User: How does a binder grip a stretch of beta sheet where oily side chains, which favor burial, sit among arginines that need water or polar partners? My target is a bacterial Zn-ribbon domain-containing OB-fold protein, and my binder is a nanobody.

Target: MNNAHALAGDPYVAAFPENLPFWEAAARGRLLLPRCADCGQAHWHPRAHCPYCRSEAVRWEEASGRGTIHACTVIRRPDSHCVLAYVQVEEGPLMMTNIIDAAPEDLHIGMAVRCDFRATAEGRHAPVFRPA

Starting nanobody: QVQLQESGGGLVQAGGSLRLSCAASGTIDNVIFSGWYRQAPGKERELVAGIEFHDFTDYADSVKGRFTISRDNAKNTVYLQMNSLKPEDTAVYYCAVLAFDRGGGFRPYEYWGQGTQVTVSS

Here is the predicted structure of the unmutated complex.
Amino acid sequence: MNNAHALAGDPYVAAFPENLPFWEAAARGRLLLPRCADCGQAHWHPRAHCPYCRSEAVRWEEASGRGTIHACTVIRRPDSHCVLAYVQVEEGPLMMTNIIDAAPEDLHIGMAVRCDFRATAEGRHAPVFRPA
Amino acid sequence: QVQLQESGGGLVQAGGSLRLSCAASGTIDNVIFSGWYRQAPGKERELVAGIEFHDFTDYADSVKGRFTISRDNAKNTVYLQMNSLKPEDTAVYYCAVLAFDRGGGFRPYEYWGQGTQVTVSS
Repeated sequence: MNNAHALAGDPYVAAFPENLPFWEAAARGRLLLPRCADCGQAHWHPRAHCPYCRSEAVRWEEASGRGTIHACTVIRRPDSHCVLAYVQVEEGPLMMTNIIDAAPEDLHIGMAVRCDFRATAEGRHAPVFRPA
Repeated sequence: QVQLQESGGGLVQAGGSLRLSCAASGTIDNVIFSGWYRQAPGKERELVAGIEFHDFTDYADSVKGRFTISRDNAKNTVYLQMNSLKPEDTAVYYCAVLAFDRGGGFRPYEYWGQGTQVTVSS
């Protein structure tokens, strides 16, 4: 199935078409971050304007996928759990995300993590992080 | 202090529908999760439906296909549409919002509503 066709049918992607390059790269396992060409800072959540200097010179840059847990919490269910986190990526920003493949008791602030992707039912590949 | 208020509960016949609403009295910054929990007499509170950042949703197996969570960020409101209700859905339903406090070292904070009773008769 054509990935561009699946993304076009996703209302979340359609609502923010400027972020299509992010989702296309994520489908190929590549994490993009927006970086301002004027002040040099990357940011998250992607915006057409830099949140620090308000420049429109924002470009997509491929990130390393490495980071550390800045904050996390666990939502428990009877037979499962979900880890919600902020991850500090090497490029600077804090990303709101999930941690997968780790027991809640093994998580700690500063723990090294690496980006991976989890497909949604709508065809987006959402960035998640796992122990490095 | 932001307050959560649930509405839309009540008595309904099996097979019927209800729509729960959860309105926040103001804006909560850095919300990572909004959800509906329920607690029946003598049971532990359980997550029924949740909506995360990027609008990922998740549902308890017992309600999949019957319940739908949604939100309207402009109104600071989260909804639970409950269809094909069964007597075992009888419980007090609670709205919860989870956020990180950026000023306090990104500690998670939980906001809870007072609960609304849903009773499904056969």

Reply: It has to cover nonpolar surface without stranding polar groups. Every structure and outcome here is a computational prediction, not an assay result. Numbering is sequential along each chain, with no antibody scheme. Each candidate mutates the incumbent, the best nanobody so far.

User: Hypothetically, would F53L+H54F make binding worse or better?

Reply: Neither, by prediction, so the starting design stays. In CDR2, L53 keeps target M96 and T97 but loses L84. F54 retains target Y12, adding W23, A126, P127 and a backbone hydrogen bond to R124. Losses elsewhere, including binder E52's hydrogen bond to target N98, may cancel those gains.

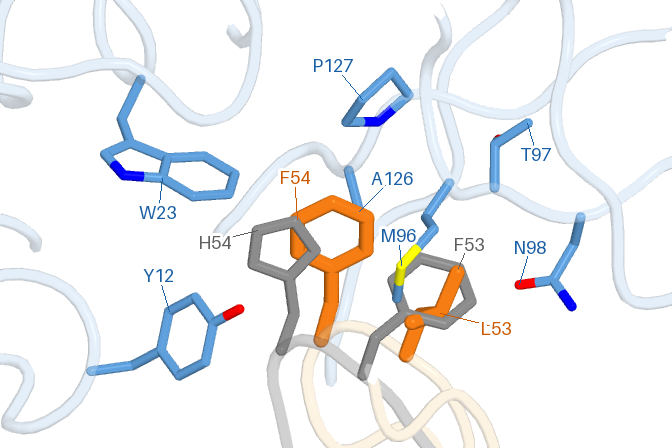
F53L+H54F near target Y12, W23 and M96, with old side chains gray, new ones orange and target residues blue. The close-ups each come from a single predicted structure, whose polar contacts are dashed; the text counts only contacts that most of the models share.

User: Give me a call on F33I: keep, cut, or indifferent?

Reply: Cut; predicted binding worsens sharply. F33 in CDR1 rests against target I75 and L84, and the mutant cannot be placed reliably. Isoleucine is also hydrophobic, so the ring's size or shape probably matters.

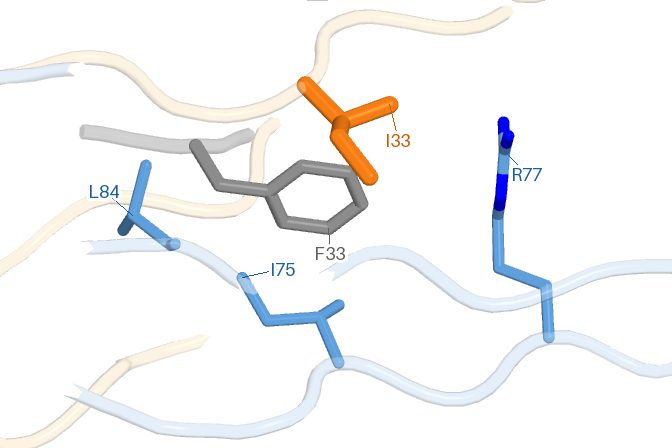
F33I with target I75, R77 and L84.

User: Is it true, as my colleague thinks, that F100Y+F106L binds more poorly than the incumbent?

Reply: Yes, it is predicted to. In CDR3, F100 covers target A71, C72 and Y86, while F106 meets target H70, Y86 and L94. The candidate yields no trustworthy complex, and either the added hydroxyl or the lost ring could be responsible.

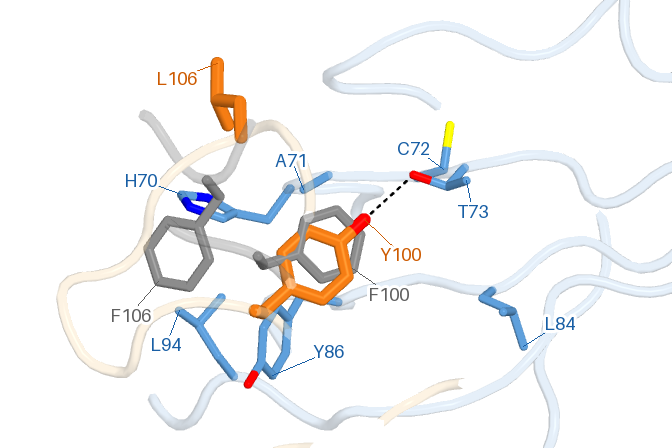
F100Y+F106L with target H70, A71, Y86 and L94.

User: Up, down, or flat: how does F56L affect binding?

Reply: Flat, as modelled. Leucine at this CDR2 position touches target T120 and A126 as phenylalanine does, suggesting that a ring is dispensable in this setting. The incumbent keeps F56.

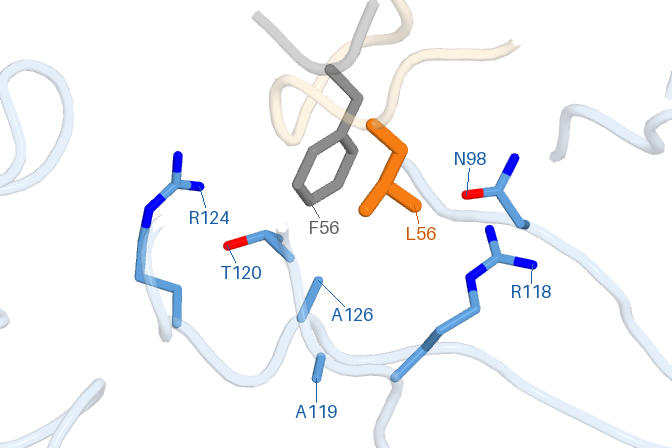
F56L beside target T120 and A126.

User: Would H54N count as affinity-maturing?

Reply: Yes, predicted affinity rises greatly, making this the incumbent. Position 54 trades contact with target Y12 for a hydrogen bond to N98, and binder F100 gains target T73. A compact amide, able to donate and accept hydrogen bonds, seems to suit this polar spot.

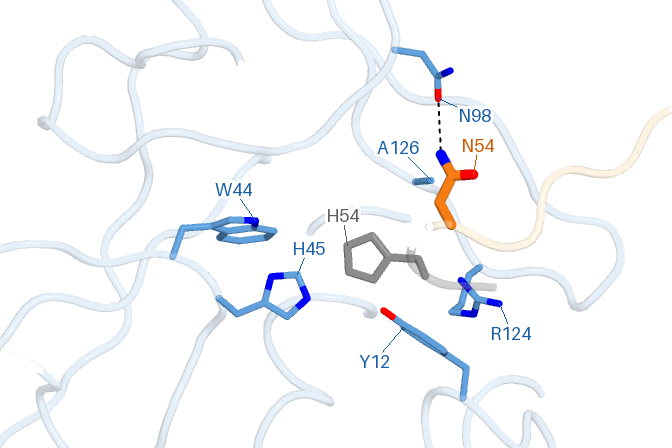
H54N with target Y12, N98 and R124.

User: Would Y109K make binding worse or better?

Reply: Neither, in the prediction, so Y109 stays. Neither residue at this CDR3 position steadily touches the target. Elsewhere, binder E52 gains a salt bridge to target R77 and binder F56 loses target A119, with no clear net effect.

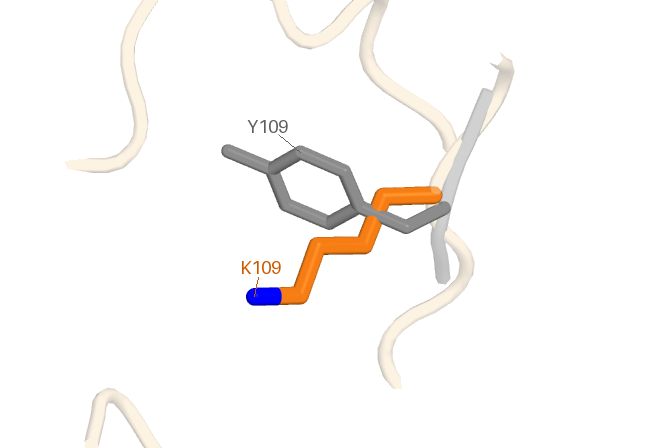
Y109K, with no target residue near enough to draw.

User: Keep, cut, or indifferent on D55G?

Reply: Keep; computed binding improves, and G55 joins N54 in the incumbent. This CDR2 position exchanges a salt bridge with target R124 for a backbone hydrogen bond to target Y12, which also bonds to binder R71. Glycine's flexibility may let the loop settle in a way worth more than the charge pair.

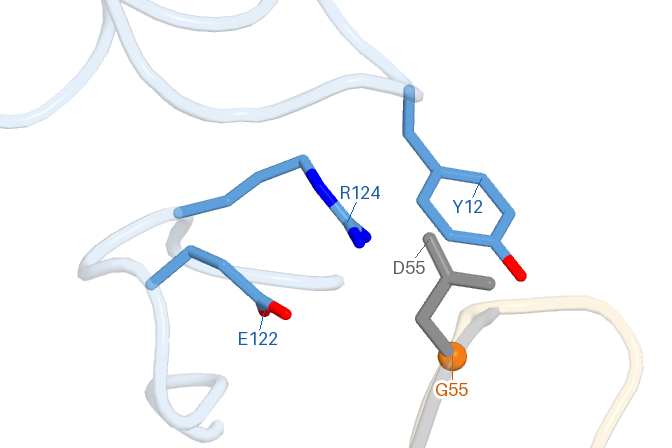
D55G with target Y12, E122 and R124.

User: My colleague expects F33S+F56L to bind more poorly. Does it?

Reply: Yes, far more poorly by prediction, with no dependable binding geometry. In the incumbent, F33 meets target I75, and F56 meets target R118, T120 and A126. Since F56L alone is neutral in the starting design, suspicion falls on the small, polar serine.

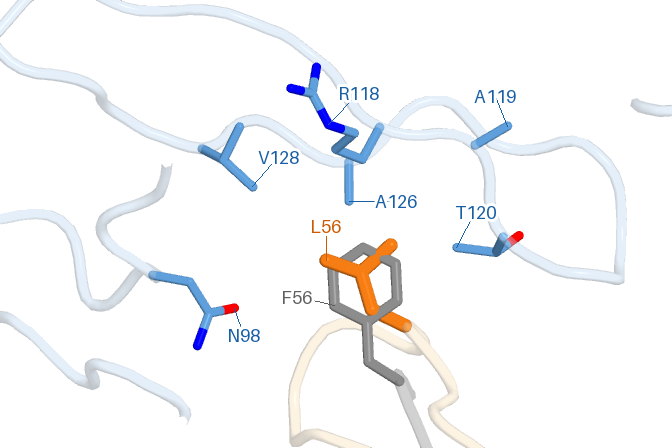
F56L with target R118, T120 and A126.

User: Is Y59H up, down, or flat?

Reply: Flat, as computed, so Y59 stays. This CDR2 tyrosine makes a backbone hydrogen bond to target R77, whereas histidine has no lasting contact. That bond apparently contributes little.

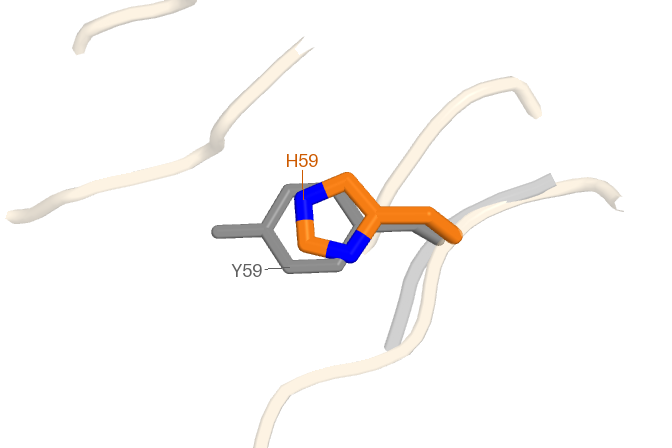
Y59H, with no target residue within drawing range.

User: Does R102E mature affinity?

Reply: No, it erodes predicted affinity. R102 in CDR3 only grazes target Y86 and L94, and glutamate just brushes Y86. Such faint contacts do not explain the loss, though charge reversal near an arginine-bearing site might contribute.

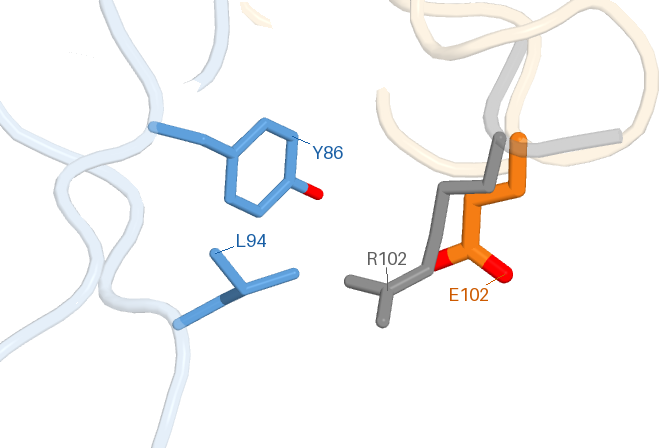
R102E near target Y86 and L94.

User: Hypothetically, is binding worse or better with F56Y?

Reply: Worse, in the model. Tyrosine adds hydrogen bonds to target R118 and touches A119, but gives up phenylalanine's contact with A126. The new bonds may not repay the cost of stripping water from the hydroxyl, a cost that leucine and phenylalanine avoid.

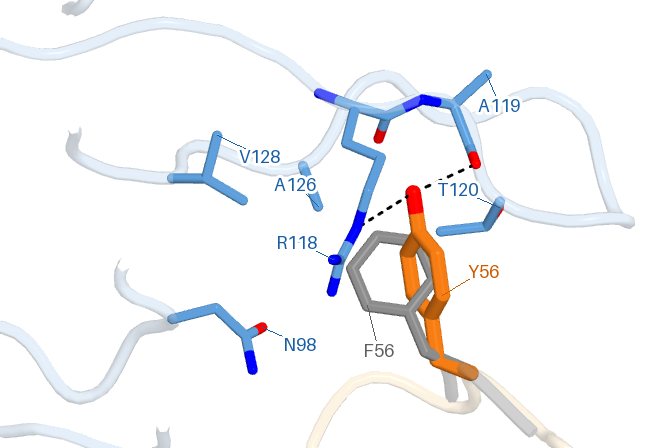
F56Y with target R118, A119, T120 and A126.

User: What is your call on I32L+N54Y?

Reply: Cut; predicted binding worsens. L32 in CDR1 preserves isoleucine's contacts with target L84 and M96. Y54 reaches target W23, A126 and P127 and bonds to the M96 backbone, but forfeits the N98 bond, while binder F53 loses target L84 and T97. The bulky tyrosine may displace its neighbor, although neither mutation is tested alone.

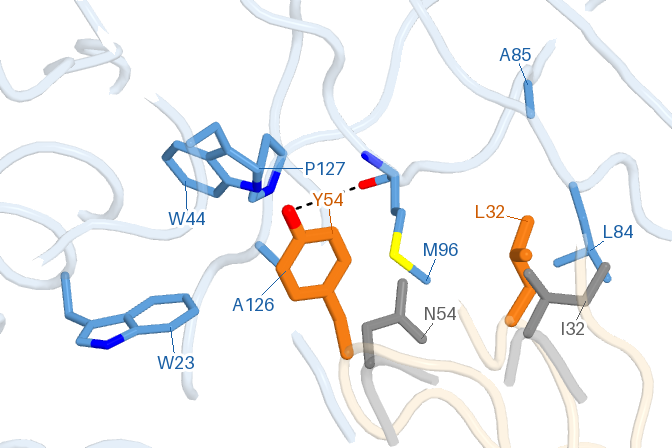
I32L+N54Y with target W23, L84, M96 and P127.

User: Is my colleague right that F33V+F100Q weakens binding?

Reply: Yes, the predicted loss is large, and no credible pose emerges. The mutations remove one ring from target I75 and another from target A71 to T73 and L84 to Y86. Lost hydrophobic cover is a likely cause, but their shares cannot be separated.

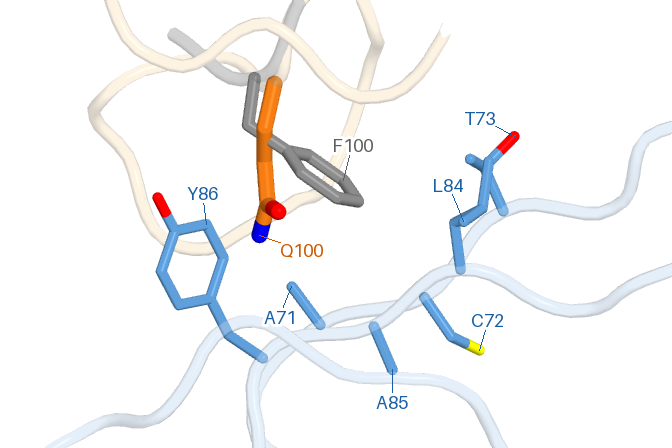
F100Q laid onto the incumbent's pose, with target A71, T73, L84 and Y86.

User: Up, down, or flat for N54D?

Reply: Down, by prediction. Aspartate keeps the backbone hydrogen bond to target R124 but loses the bond to N98. It is nearly asparagine's size, yet charged and without a side-chain donor, so the neutral amide appears to matter beyond its compactness.

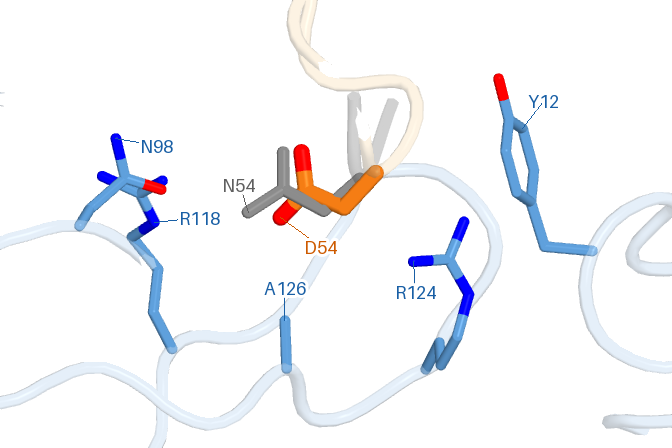
N54D with target N98 and R124.

User: Would F33W+F106Y be considered affinity-maturing?

Reply: Yes, modelled affinity improves, and both enter the incumbent. W33 spans target I75 and L84, where F33 at this stage reaches only I75. Y106 keeps target H70, Y86 and L94 but loses A71. A broader ring at 33 plausibly covers the patch better, though the gain belongs to the pair.

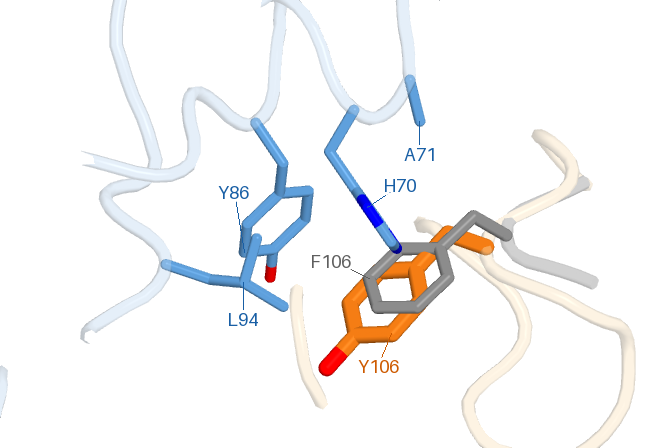
F106Y with target H70, A71, Y86 and L94.

User: Would I32A+D58W make binding worse or better?

Reply: Better, as predicted, so this becomes the incumbent. A32 still touches target L84 and M96. In CDR2, position 58 gives up a salt bridge and backbone hydrogen bond with target R77, and instead lies against R77 and P78. Tryptophan's broad face often suits arginine and proline, but alanine may also help by making room.

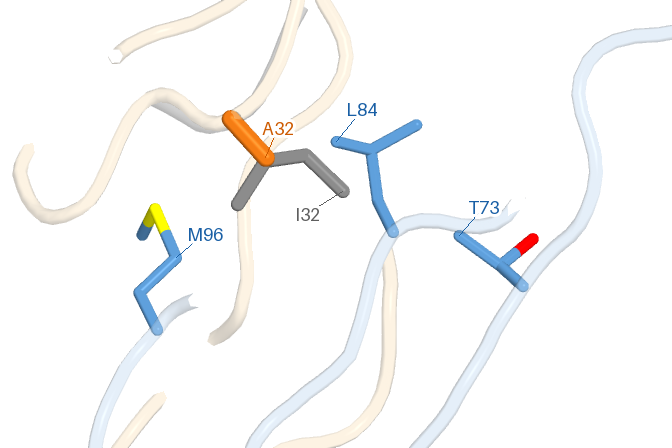
I32A with target T73, L84 and M96.

User: Keep, cut, or indifferent on F53D?

Reply: Cut; computed binding worsens. F53 covers target L84, M96 and T97, while aspartate retains only M96. Leucine is tolerated here alongside H54F, so a charge on this largely nonpolar surface is probably the trouble.

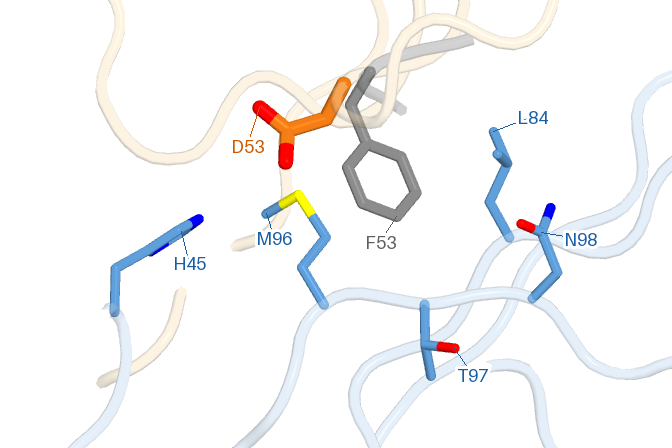
F53D with target L84, M96 and T97.

User: Which design is best overall?

Reply: The incumbent carrying I32A+W-bearing and loop mutations together, in full I32A+F33W+H54N+D55G+D58W+F106Y, is predicted to bind far better than the start, with a confidently modelled interface.

Final nanobody: QVQLQESGGGLVQAGGSLRLSCAASGTIDNVAWSGWYRQAPGKERELVAGIEFNGFTWYADSVKGRFTISRDNAKNTVYLQMNSLKPEDTAVYYCAVLAFDRGGGYRPYEYWGQGTQVTVSS

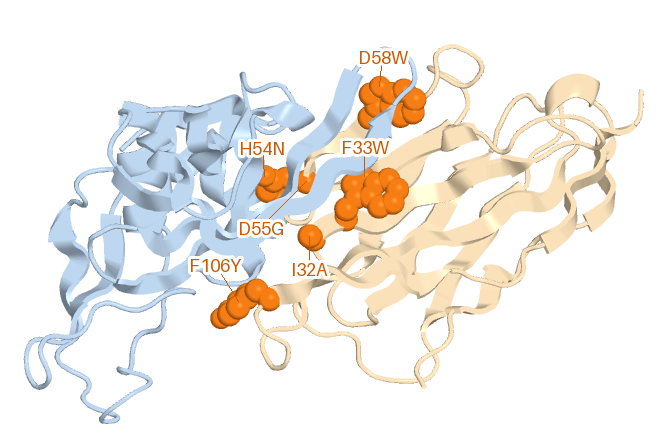
The whole final complex, with the target pale blue, the binder pale orange and side chains that differ from the start as orange spheres.

User: What does this target want from a binder?

Reply: The predictions favor aromatic cover across its strands. Binder W33 lies on target I75 and L84, and binder F53 on target L84, M96 and T97. From CDR3, F100 bridges the target strands around C72 and A85, while Y106 covers target H70, Y86 and L94.

Around that core, they favor a neutral amide at binder position 54 to bond with target N98, glycine at binder 55, and a nonpolar side chain at 56. Tryptophan at 58, facing target R77 and P78, is favored together with alanine at binder 32; like W33 and Y106, these have support only as a pair.

They disfavor shrinking binder residue 33, placing acids at 53, 54 or 102, and adding a hydroxyl at 56. Replacing F100 also looks risky, though that evidence comes only from double mutations.